Q: The target is a DUF4283 domain-containing protein from Fagaceae: MEKNSLVNTGLVGKLLSDRVINKNVIKAIILKAWRTSKSVQIVDLKENIFFFKFACEGDKKRILELGPWNIEGFPLILKRWHQNLSIEDMDFSSIPIWI

The starting antibody Fv, numbered sequentially along each chain, is: VH: QVQLVQSGAEVKKPGSSVKVSCKASGGIIRQLAISWVRQAPGQGLEWMGWILPVFGAANYAQKFQGRVIITADESSNTAYMELNSLKSEDTAVYYCAKGLPDDDDGLPFDLRGGLDIWGQGTMVTVSS VL: DIVLTQTPLSLPVSLGDQASISCRSSQSLLDGFGDNNLHWYLQKPGQSPKLLIYKGSNRASGVPDRFSGSGSGTDFTLKISRVEAEDLGVYFCSQGDVNKPATFGAGTKLELK

Predicted complex (target, then binder):
Amino acid sequence: MEKNSLVNTGLVGKLLSDRVINKNVIKAIILKAWRTSKSVQIVDLKENIFFFKFACEGDKKRILELGPWNIEGFPLILKRWHQNLSIEDMDFSSIPIWI
Amino acid sequence: QVQLVQSGAEVKKPGSSVKVSCKASGGIIRQLAISWVRQAPGQGLEWMGWILPVFGAANYAQKFQGRVIITADESSNTAYMELNSLKSEDTAVYYCAKGLPDDDDGLPFDLRGGLDIWGQGTMVTVSS
Amino acid sequence: DIVLTQTPLSLPVSLGDQASISCRSSQSLLDGFGDNNLHWYLQKPGQSPKLLIYKGSNRASGVPDRFSGSGSGTDFTLKISRVEAEDLGVYFCSQGDVNKPATFGAGTKLELK
């Protein structure tokens, strides 16, 4: 099968919450809110920070275009991931609405 | 090809801690998914946890939560597993192992693959 | 936790025999990406495990084609078409992805009669 892997880059998301929220509850709410056509794998990175692997580019583009997202009253800040990025270098302090 | 070389055997007393190292060569540890798996004498394999150094993220089996710390040091190209509050039941060979490379999602490792390269193992004996 | 049940636990063979090992999972291992997250390892005496088959049916690099994996969902089989002396040891099936606790089968010892 021919791959188009260059366009299927995952997303990193940070839920800007001042409380610790059960990660399984967060994941369930995100999946229910997103209602993607295909599966999304959610990898726990750090408290309130997740990596999202999409099964198709269409879902990823839709999720990015429909943002910003609000989960349990808190913003979910999504950033594109590329192999050369470090989580430490990603800036989640800004709310994306001013982009 | 990546190789994983582990630290030598250790004999420990109950209640102490052990820290096993796993040095990568032929690859950059930042780009690996590293799991730790142990095997008690005459028994099967038991997964302890993993680290994804590129994300700075580690995850642990519930059985070991609170007793195990898995880290990676990019400057020495080495992963570590520290197991605290040792009991005689912790006597086992401890392995580090890396996941397969993944060229489908922009990550340098497969999130869902098997463990393709294993270290030689480190025997940890806990006895009084 | 997902339980993997291997049968048989011991498989005596003569060299040149076919061998077949079963792994049954308590839950389906077919994920939403279309992969069966079931892997097979061989551990020879005194050695680390070696990956043979990943994601149900894919041979790892350097694994001879006499090894084949099949099955989907909950029922998986590893076959060795002609057993050689280097194939003796303990075979484990395993499941897991990044966010699920990995588990292993109890092992199947392939040994000479």
């Amino acid at each position: 099968m021919e791959k188009n892997s260059l366009v299927n880059t995952g997303l990193v998301g940070k839920l800007l919450s001042d409380r610790v929220i059960n990660k399984n509850v967060i994941k369930a709410i995100i999946l229910k809110a997103w209602r993607t056509s295909k599966s999304v794998q959610i990898v726990d990175l750090k408290e309130n920070i997740f990596f999202f692997k999409f099964a198709c580019e269409g879902d990823k583009k839709r999720i990015l275009e429909l943002g910003p997202w609000n989960i349990e009253g808190f913003p979910l800040i999504l950033k594109r991931w590329h192999q050369n990025l470090s989580i430490e270098d990603m800036d989640f302090s800004s709310i994306p609405i001013w982009i | 090809q990546v190789q994983l070389v582990q630290s030598g055997a250790e004999v420990k007393k109950p209640g102490s801690s052990v820290k096993v190292s796993c040095k990568a060569s032929g690859g950059i540890i930042r780009q690996l998914a590293i799991s730790w798996v142990r095997q008690a004498p005459g028994q099967g394999l038991e997964w302890m946890g993993w680290i994804l150094p590129v994300f700075g993220a580690a995850n642990y089996a519930q059985k070991f939560q609170g007793r195990v710390i898995i880290t990676a040091d990019e400057s020495s190209n080495t992963a570590y597993m520290e197991l605290n509050s040792l009991k005689s039941e912790d006597t086992a060979v401890y392995y580090c192992a890396k996941g397969l490379p993944d060229d489908d999602d922009g990550l340098p490792f497969d999130l869902r693959g098997g463990l393709d390269i294993w270290g030689q193992g480190t025997m940890v004996t806990v006895s009084s | 936790d997902i339980v993997l049940t291997q049968t048989p636990l011991s498989l005596p063979v003569s060299l040149g025999d076919q061998a077949s090992i079963s792994c049954r999972s308590s839950q389906s291992l077919l994920d939403g990406f279309g992969d069966n997250n079931l892997h097979w390892y061989l551990q020879k005496p005194g050695q680390s495990p070696k990956l043979l088959i990943y994601k149900g049916s894919n041979r790892a690099s350097g694994v001879p084609d006499r090894f084949s994996g099949s099955g989907s969902g909950t029922d998986f089989t590893l076959k060795i078409s002609r057993v050689e002396a280097e194939d003796l040891g303990v075979y484990f099936c395993s499941q897991g992805d990044v966010n699920k606790p990995a588990t292993f089968g109890a092992g199947t010892k392939l040994e000479l009669k």

All structures and binding effects here are computed, not measured. What does heavy D104S do?

A: It is predicted to be neutral, so the baseline stays. In CDR-H3, Asp104 only grazes target Lys3 and Asn8, and serine makes no lasting contact, suggesting this charge contributes little.

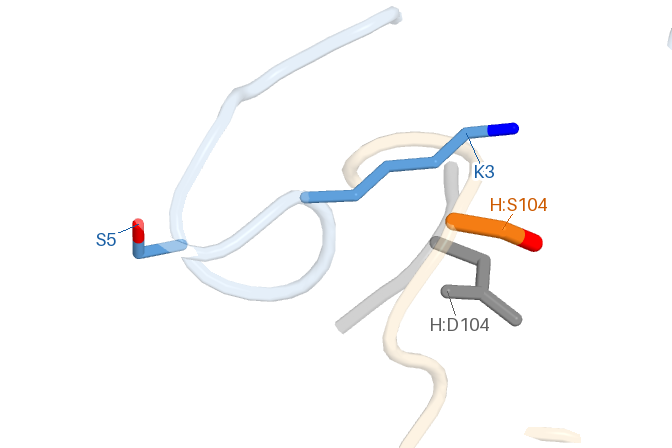
Heavy D104S near target Lys3 and Ser5, with the old side chain gray, the new orange and the target blue. Each close-up shows one of several predicted models, with close polar atoms joined by dashes; the text counts only contacts that most of the models share.

Q: What about heavy L52F, D102S and L107R together?

A: They come out far behind in the prediction, with no reliable placement. In the baseline, heavy Leu52 in CDR-H2 brushes target Val43. In CDR-H3, Asp102 forms a salt bridge with target Lys53, and Leu107 rests against target Phe51 and Trp81. Removing an ion pair and putting charge against aromatic rings could both hurt, but neither is isolated.

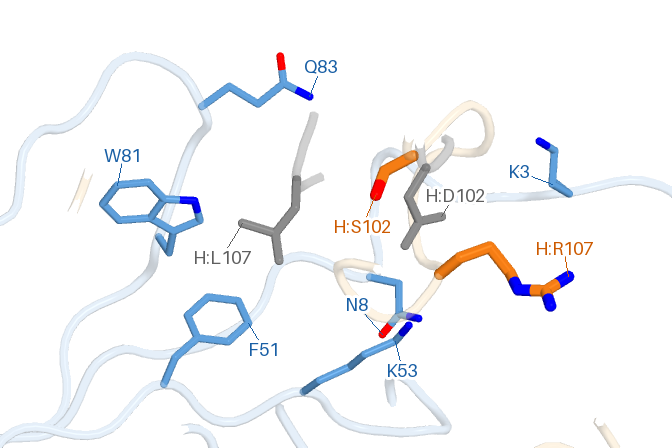
Heavy L107R and D102S laid onto the earlier pose, near target Phe51, Lys53 and Trp81.

Q: And heavy L100Q?

A: The prediction is essentially unchanged, and the baseline stands. Neither side chain at this CDR-H3 position touches the target consistently, which may explain the tolerance.

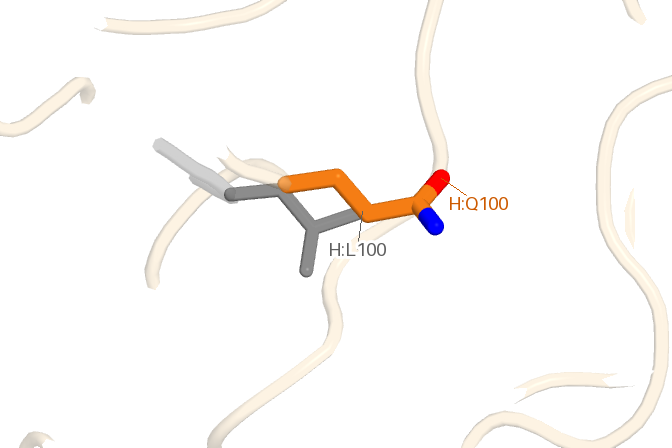
Heavy L100Q, with no target residue close enough to draw.

Q: How do light G32D and D97G fare?

A: The pair underperforms in silico and is dropped. Light Gly32 in CDR-L1 has a backbone hydrogen bond to target Ser39, while Asp97 in CDR-L3 skims target Gln41. The variant's pose is uncertain; adding one side chain and removing another might reshape either loop.

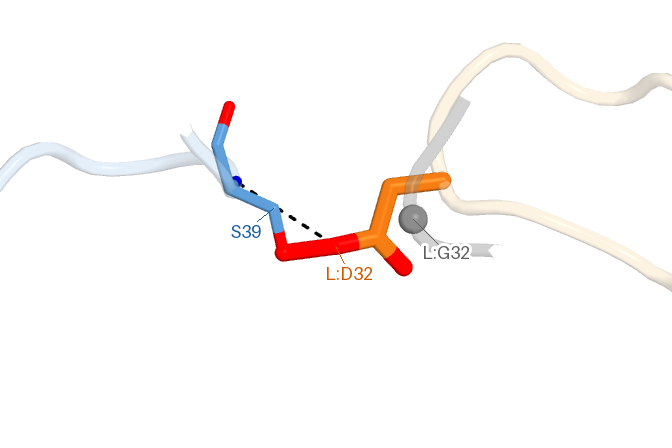
Light G32D beside target Ser39.

Q: What happens with light G96I?

A: It gives a better predicted binder and becomes the baseline. Neither residue steadily contacts the target. However, nearby light Asn99 gains a hydrogen bond to the backbone of target Asp44, and heavy Arg112 is no longer near the like charge of target Lys53. Isoleucine may act indirectly, by restraining CDR-L3.

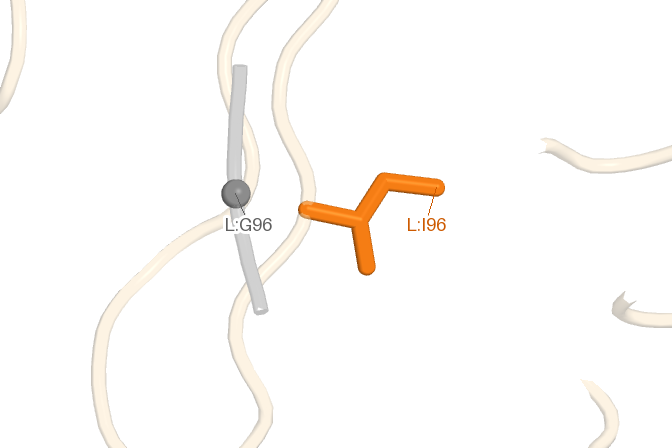
Light G96I, with no target residue within drawing range.

Q: And heavy F55H?

A: This is predicted to be strongly deleterious and is discarded. From CDR-H2, Phe55 nestles among target Leu45, Phe51, Trp81 and Ile87. Histidine yields no dependable pose, probably because a smaller, polar ring suits this hydrophobic patch poorly.

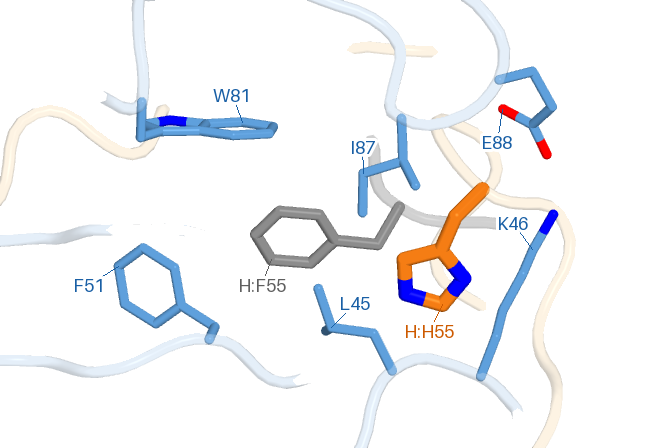
Heavy F55H among target Leu45, Phe51, Trp81 and Ile87.

Q: What does light V98L do?

A: It comes out behind in the prediction, so valine stays. In CDR-L3, Val98 leans on Val43 in a target strand, and leucine loses that contact. The longer side chain apparently fits less well in this setting.

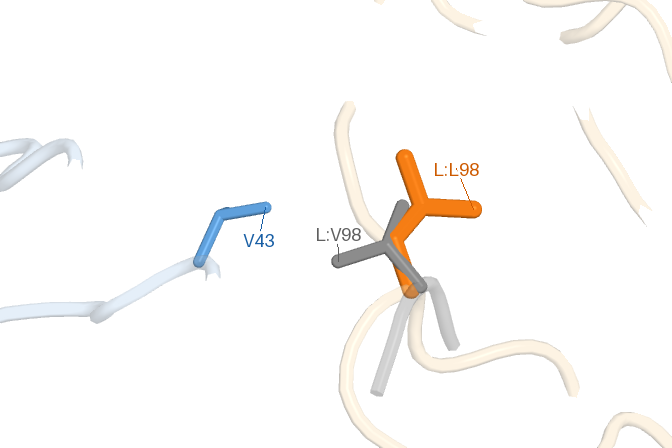
Light V98L beside target Val43.

Q: And light N99D?

A: The result is a poorer predicted binder and is set aside. Asn99 hydrogen-bonds to the backbones of target Ile42 and Asp44, whereas aspartate only brushes target Lys27. Losing the amide's hydrogen-bond donor plausibly matters in this arrangement.

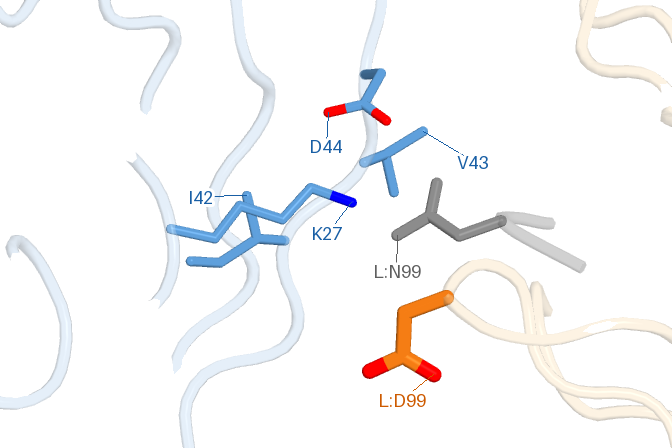
Light N99D near target Lys27, Ile42 and Asp44.

Q: What if heavy L100Q and D103E are combined with light V98L?

A: Together they outperform the baseline in silico, and all three carry forward. Heavy positions 100 and 103 have no stable target contact before or after, while light Leu98 now retains the contact with target Val43.

Heavy Trp50, Leu107 and Phe109 gain packing against target Val43, Lys53 and Phe51, respectively. Heavy Arg30 loses its hydrogen bond to target Leu85, Asp102 its salt bridge to target Lys53, and Arg112 its contact with target Gln41. The interface seems to resettle around more nonpolar packing, though no single change can take credit.

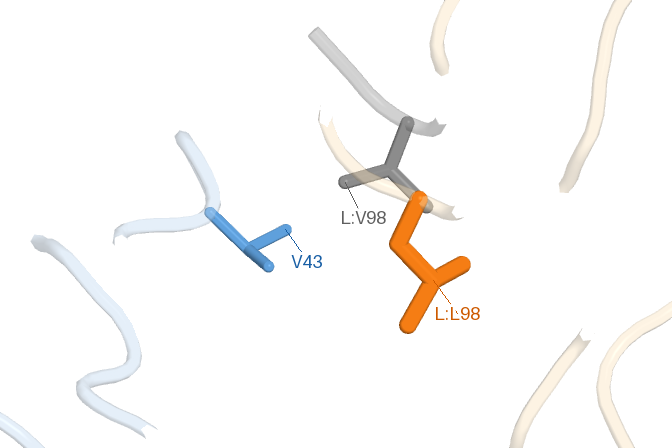
Light V98L next to target Val43.

Q: How about heavy R30K and L52I with light G32D?

A: They underperform badly in silico and are not kept. Heavy Arg30 in CDR-H1 now hydrogen-bonds to the backbone of target Asn84. Heavy Leu52 and light Gly32 just graze target Leu45 and Ser39, respectively. Lysine might not reproduce arginine's bond, but without a trustworthy pose the cause stays open.

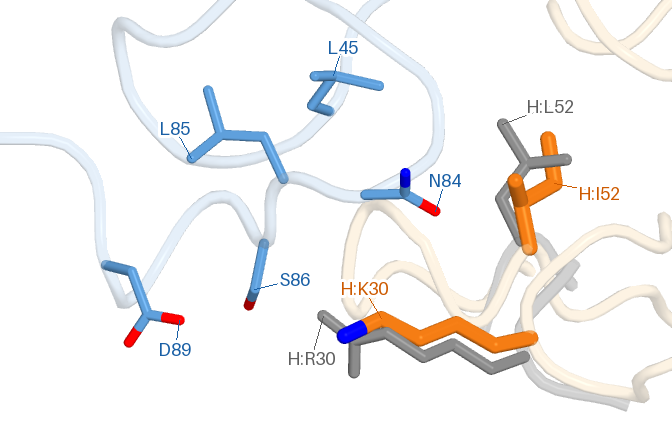
Heavy R30K and L52I near target Leu45, Asn84 and Leu85.

Q: And heavy F55I, L107T and R112F?

A: This step gives a far poorer predicted binder, with no convincing pose, and the baseline holds. Heavy Phe55 and Leu107 both cover target Phe51 and Trp81, so shrinking them likely weakens the hydrophobic core. That could mask any benefit from removing heavy Arg112, which is again near target Lys53.

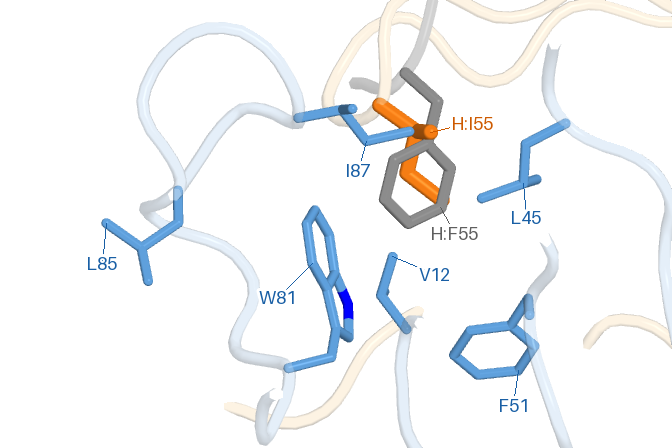
Heavy F55I among target Leu45, Phe51, Trp81 and Ile87.

Q: What about light L98I?

A: It falls far behind in the prediction, so leucine remains. Leu98 sits against target Val43, while the isoleucine variant cannot be placed reliably. Shape presumably matters, though branching near the backbone is an incomplete explanation, since valine shares it and makes this contact earlier.

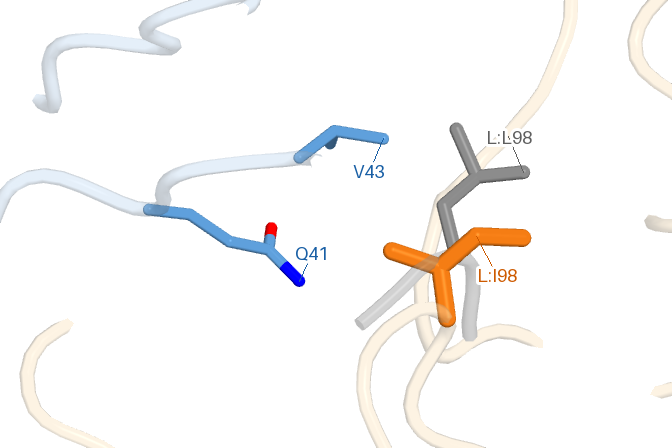
Light L98I near target Gln41 and Val43.

Q: And heavy V54Y with F109Y?

A: The pair is predicted to be highly deleterious and is rejected. Heavy Val54 in CDR-H2 touches target Trp81 and Asn84, and Phe109 in CDR-H3 lies against target Phe51 and Trp81. No clear pose emerges, perhaps because of extra bulk at 54 or a buried hydroxyl at 109.

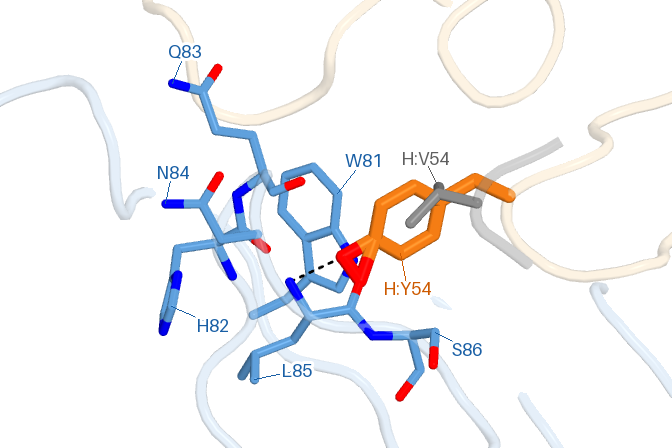
Heavy V54Y near target Trp81 and Asn84.

Q: What do heavy E103D and light N99D do together?

A: They come out ahead in the prediction and form the new baseline, restoring heavy Asp103. That position still lacks steady target contact. Light Asn99 by now packs against and hydrogen-bonds to target Gln41, and aspartate does both too. Glutamine can donate to a carboxylate, which may be why aspartate is now tolerated, but these contacts do not explain the gain.

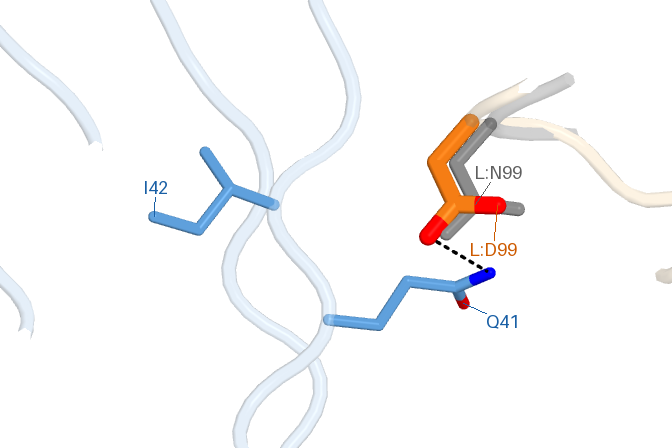
Light N99D beside target Gln41 and Ile42.

Q: How do heavy Q31N and R112N fare with light G32S?

A: They underperform in silico, leaving the baseline in place. Heavy position 31 loses a faint contact with target Gln83, heavy Asn112 removes the like charge near target Lys53 and grazes Gln41, and light Ser32 packs against target Ser39. New hydrogen bonds reach target Thr9 and Gln83, but heavy Leu107, Pro108 and Phe109 lose packing on target Lys53, Trp81 and Phe51, respectively. The polar gains apparently fail to compensate.

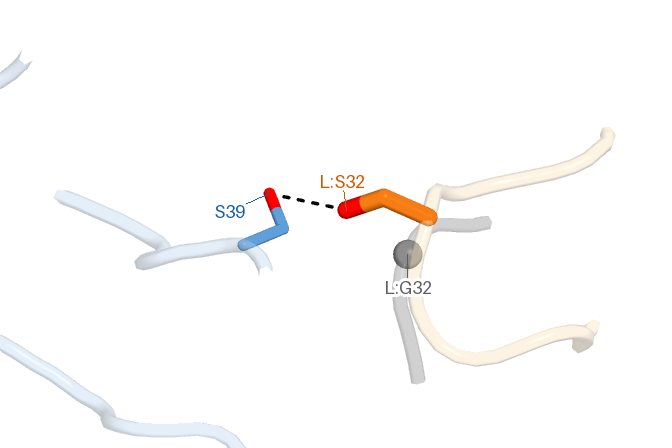
Light G32S beside target Ser39.

Q: And heavy F55W and D110F with light D97S?

A: This is a much poorer predicted binder and is not adopted. Heavy Trp55 keeps phenylalanine's hydrophobic partners, and light Ser97 keeps the hydrogen bond to target Gln41. Heavy Phe110 trades a salt bridge with target Lys53 for packing on Phe51. Heavy Asp105 stops packing against that lysine, although heavy Asp102 regains its bridge and light Phe33 reaches target Phe54. These contacts do not readily explain so large a drop.

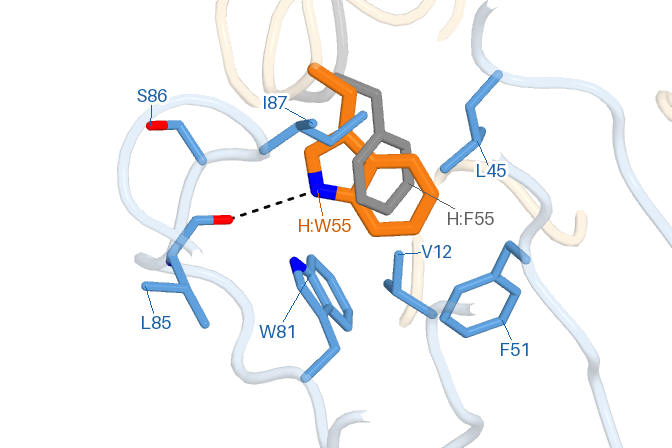
Heavy F55W among target Leu45, Phe51, Trp81 and Ile87.

Q: Which design is best overall?

A: The one carrying heavy L100Q and light G96I, V98L and N99D. It is a far better predicted binder than the start, with moderate confidence in its interface. Its sequence is: VH: QVQLVQSGAEVKKPGSSVKVSCKASGGIIRQLAISWVRQAPGQGLEWMGWILPVFGAANYAQKFQGRVIITADESSNTAYMELNSLKSEDTAVYYCAKGQPDDDDGLPFDLRGGLDIWGQGTMVTVSS VL: DIVLTQTPLSLPVSLGDQASISCRSSQSLLDGFGDNNLHWYLQKPGQSPKLLIYKGSNRASGVPDRFSGSGSGTDFTLKISRVEAEDLGVYFCSQIDLDKPATFGAGTKLELK

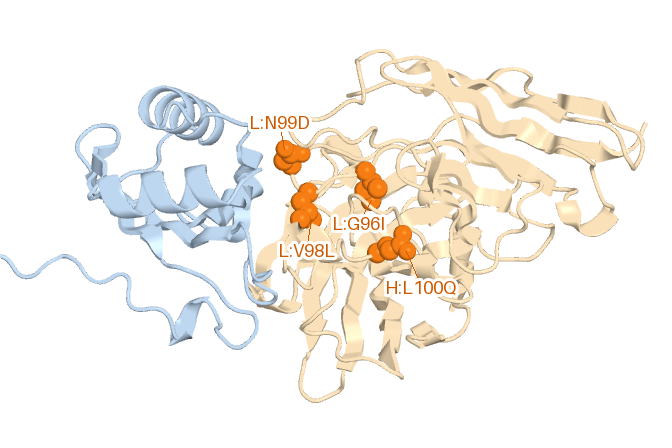
The final complex, with the target pale blue, the binder pale orange and changed side chains as orange spheres.

Q: What does this target want from a binder?

A: The predictions favor nonpolar cover for target Leu45, Phe51, Trp81 and Ile87, centered on heavy Phe55 and supported by heavy Val54, Leu107, Pro108 and Phe109. Target Val43 takes hydrophobic packing from heavy Trp50 and light Leu98. Target Lys53 pairs with acidic heavy Asp105 and Asp110, and target Gln41 with the hydrogen-bonding light Asp97 and Asp99, while light Phe33 packs against both. Isoleucine is favored over glycine at light 96, despite no steady contact.

The predictions argue against histidine at heavy 55, isoleucine at light 98 and, less directly, added polarity or altered bulk around target Trp81. Light Leu98 and Asp99 depend on context: each is disfavored alone, yet both belong to the best predicted binder.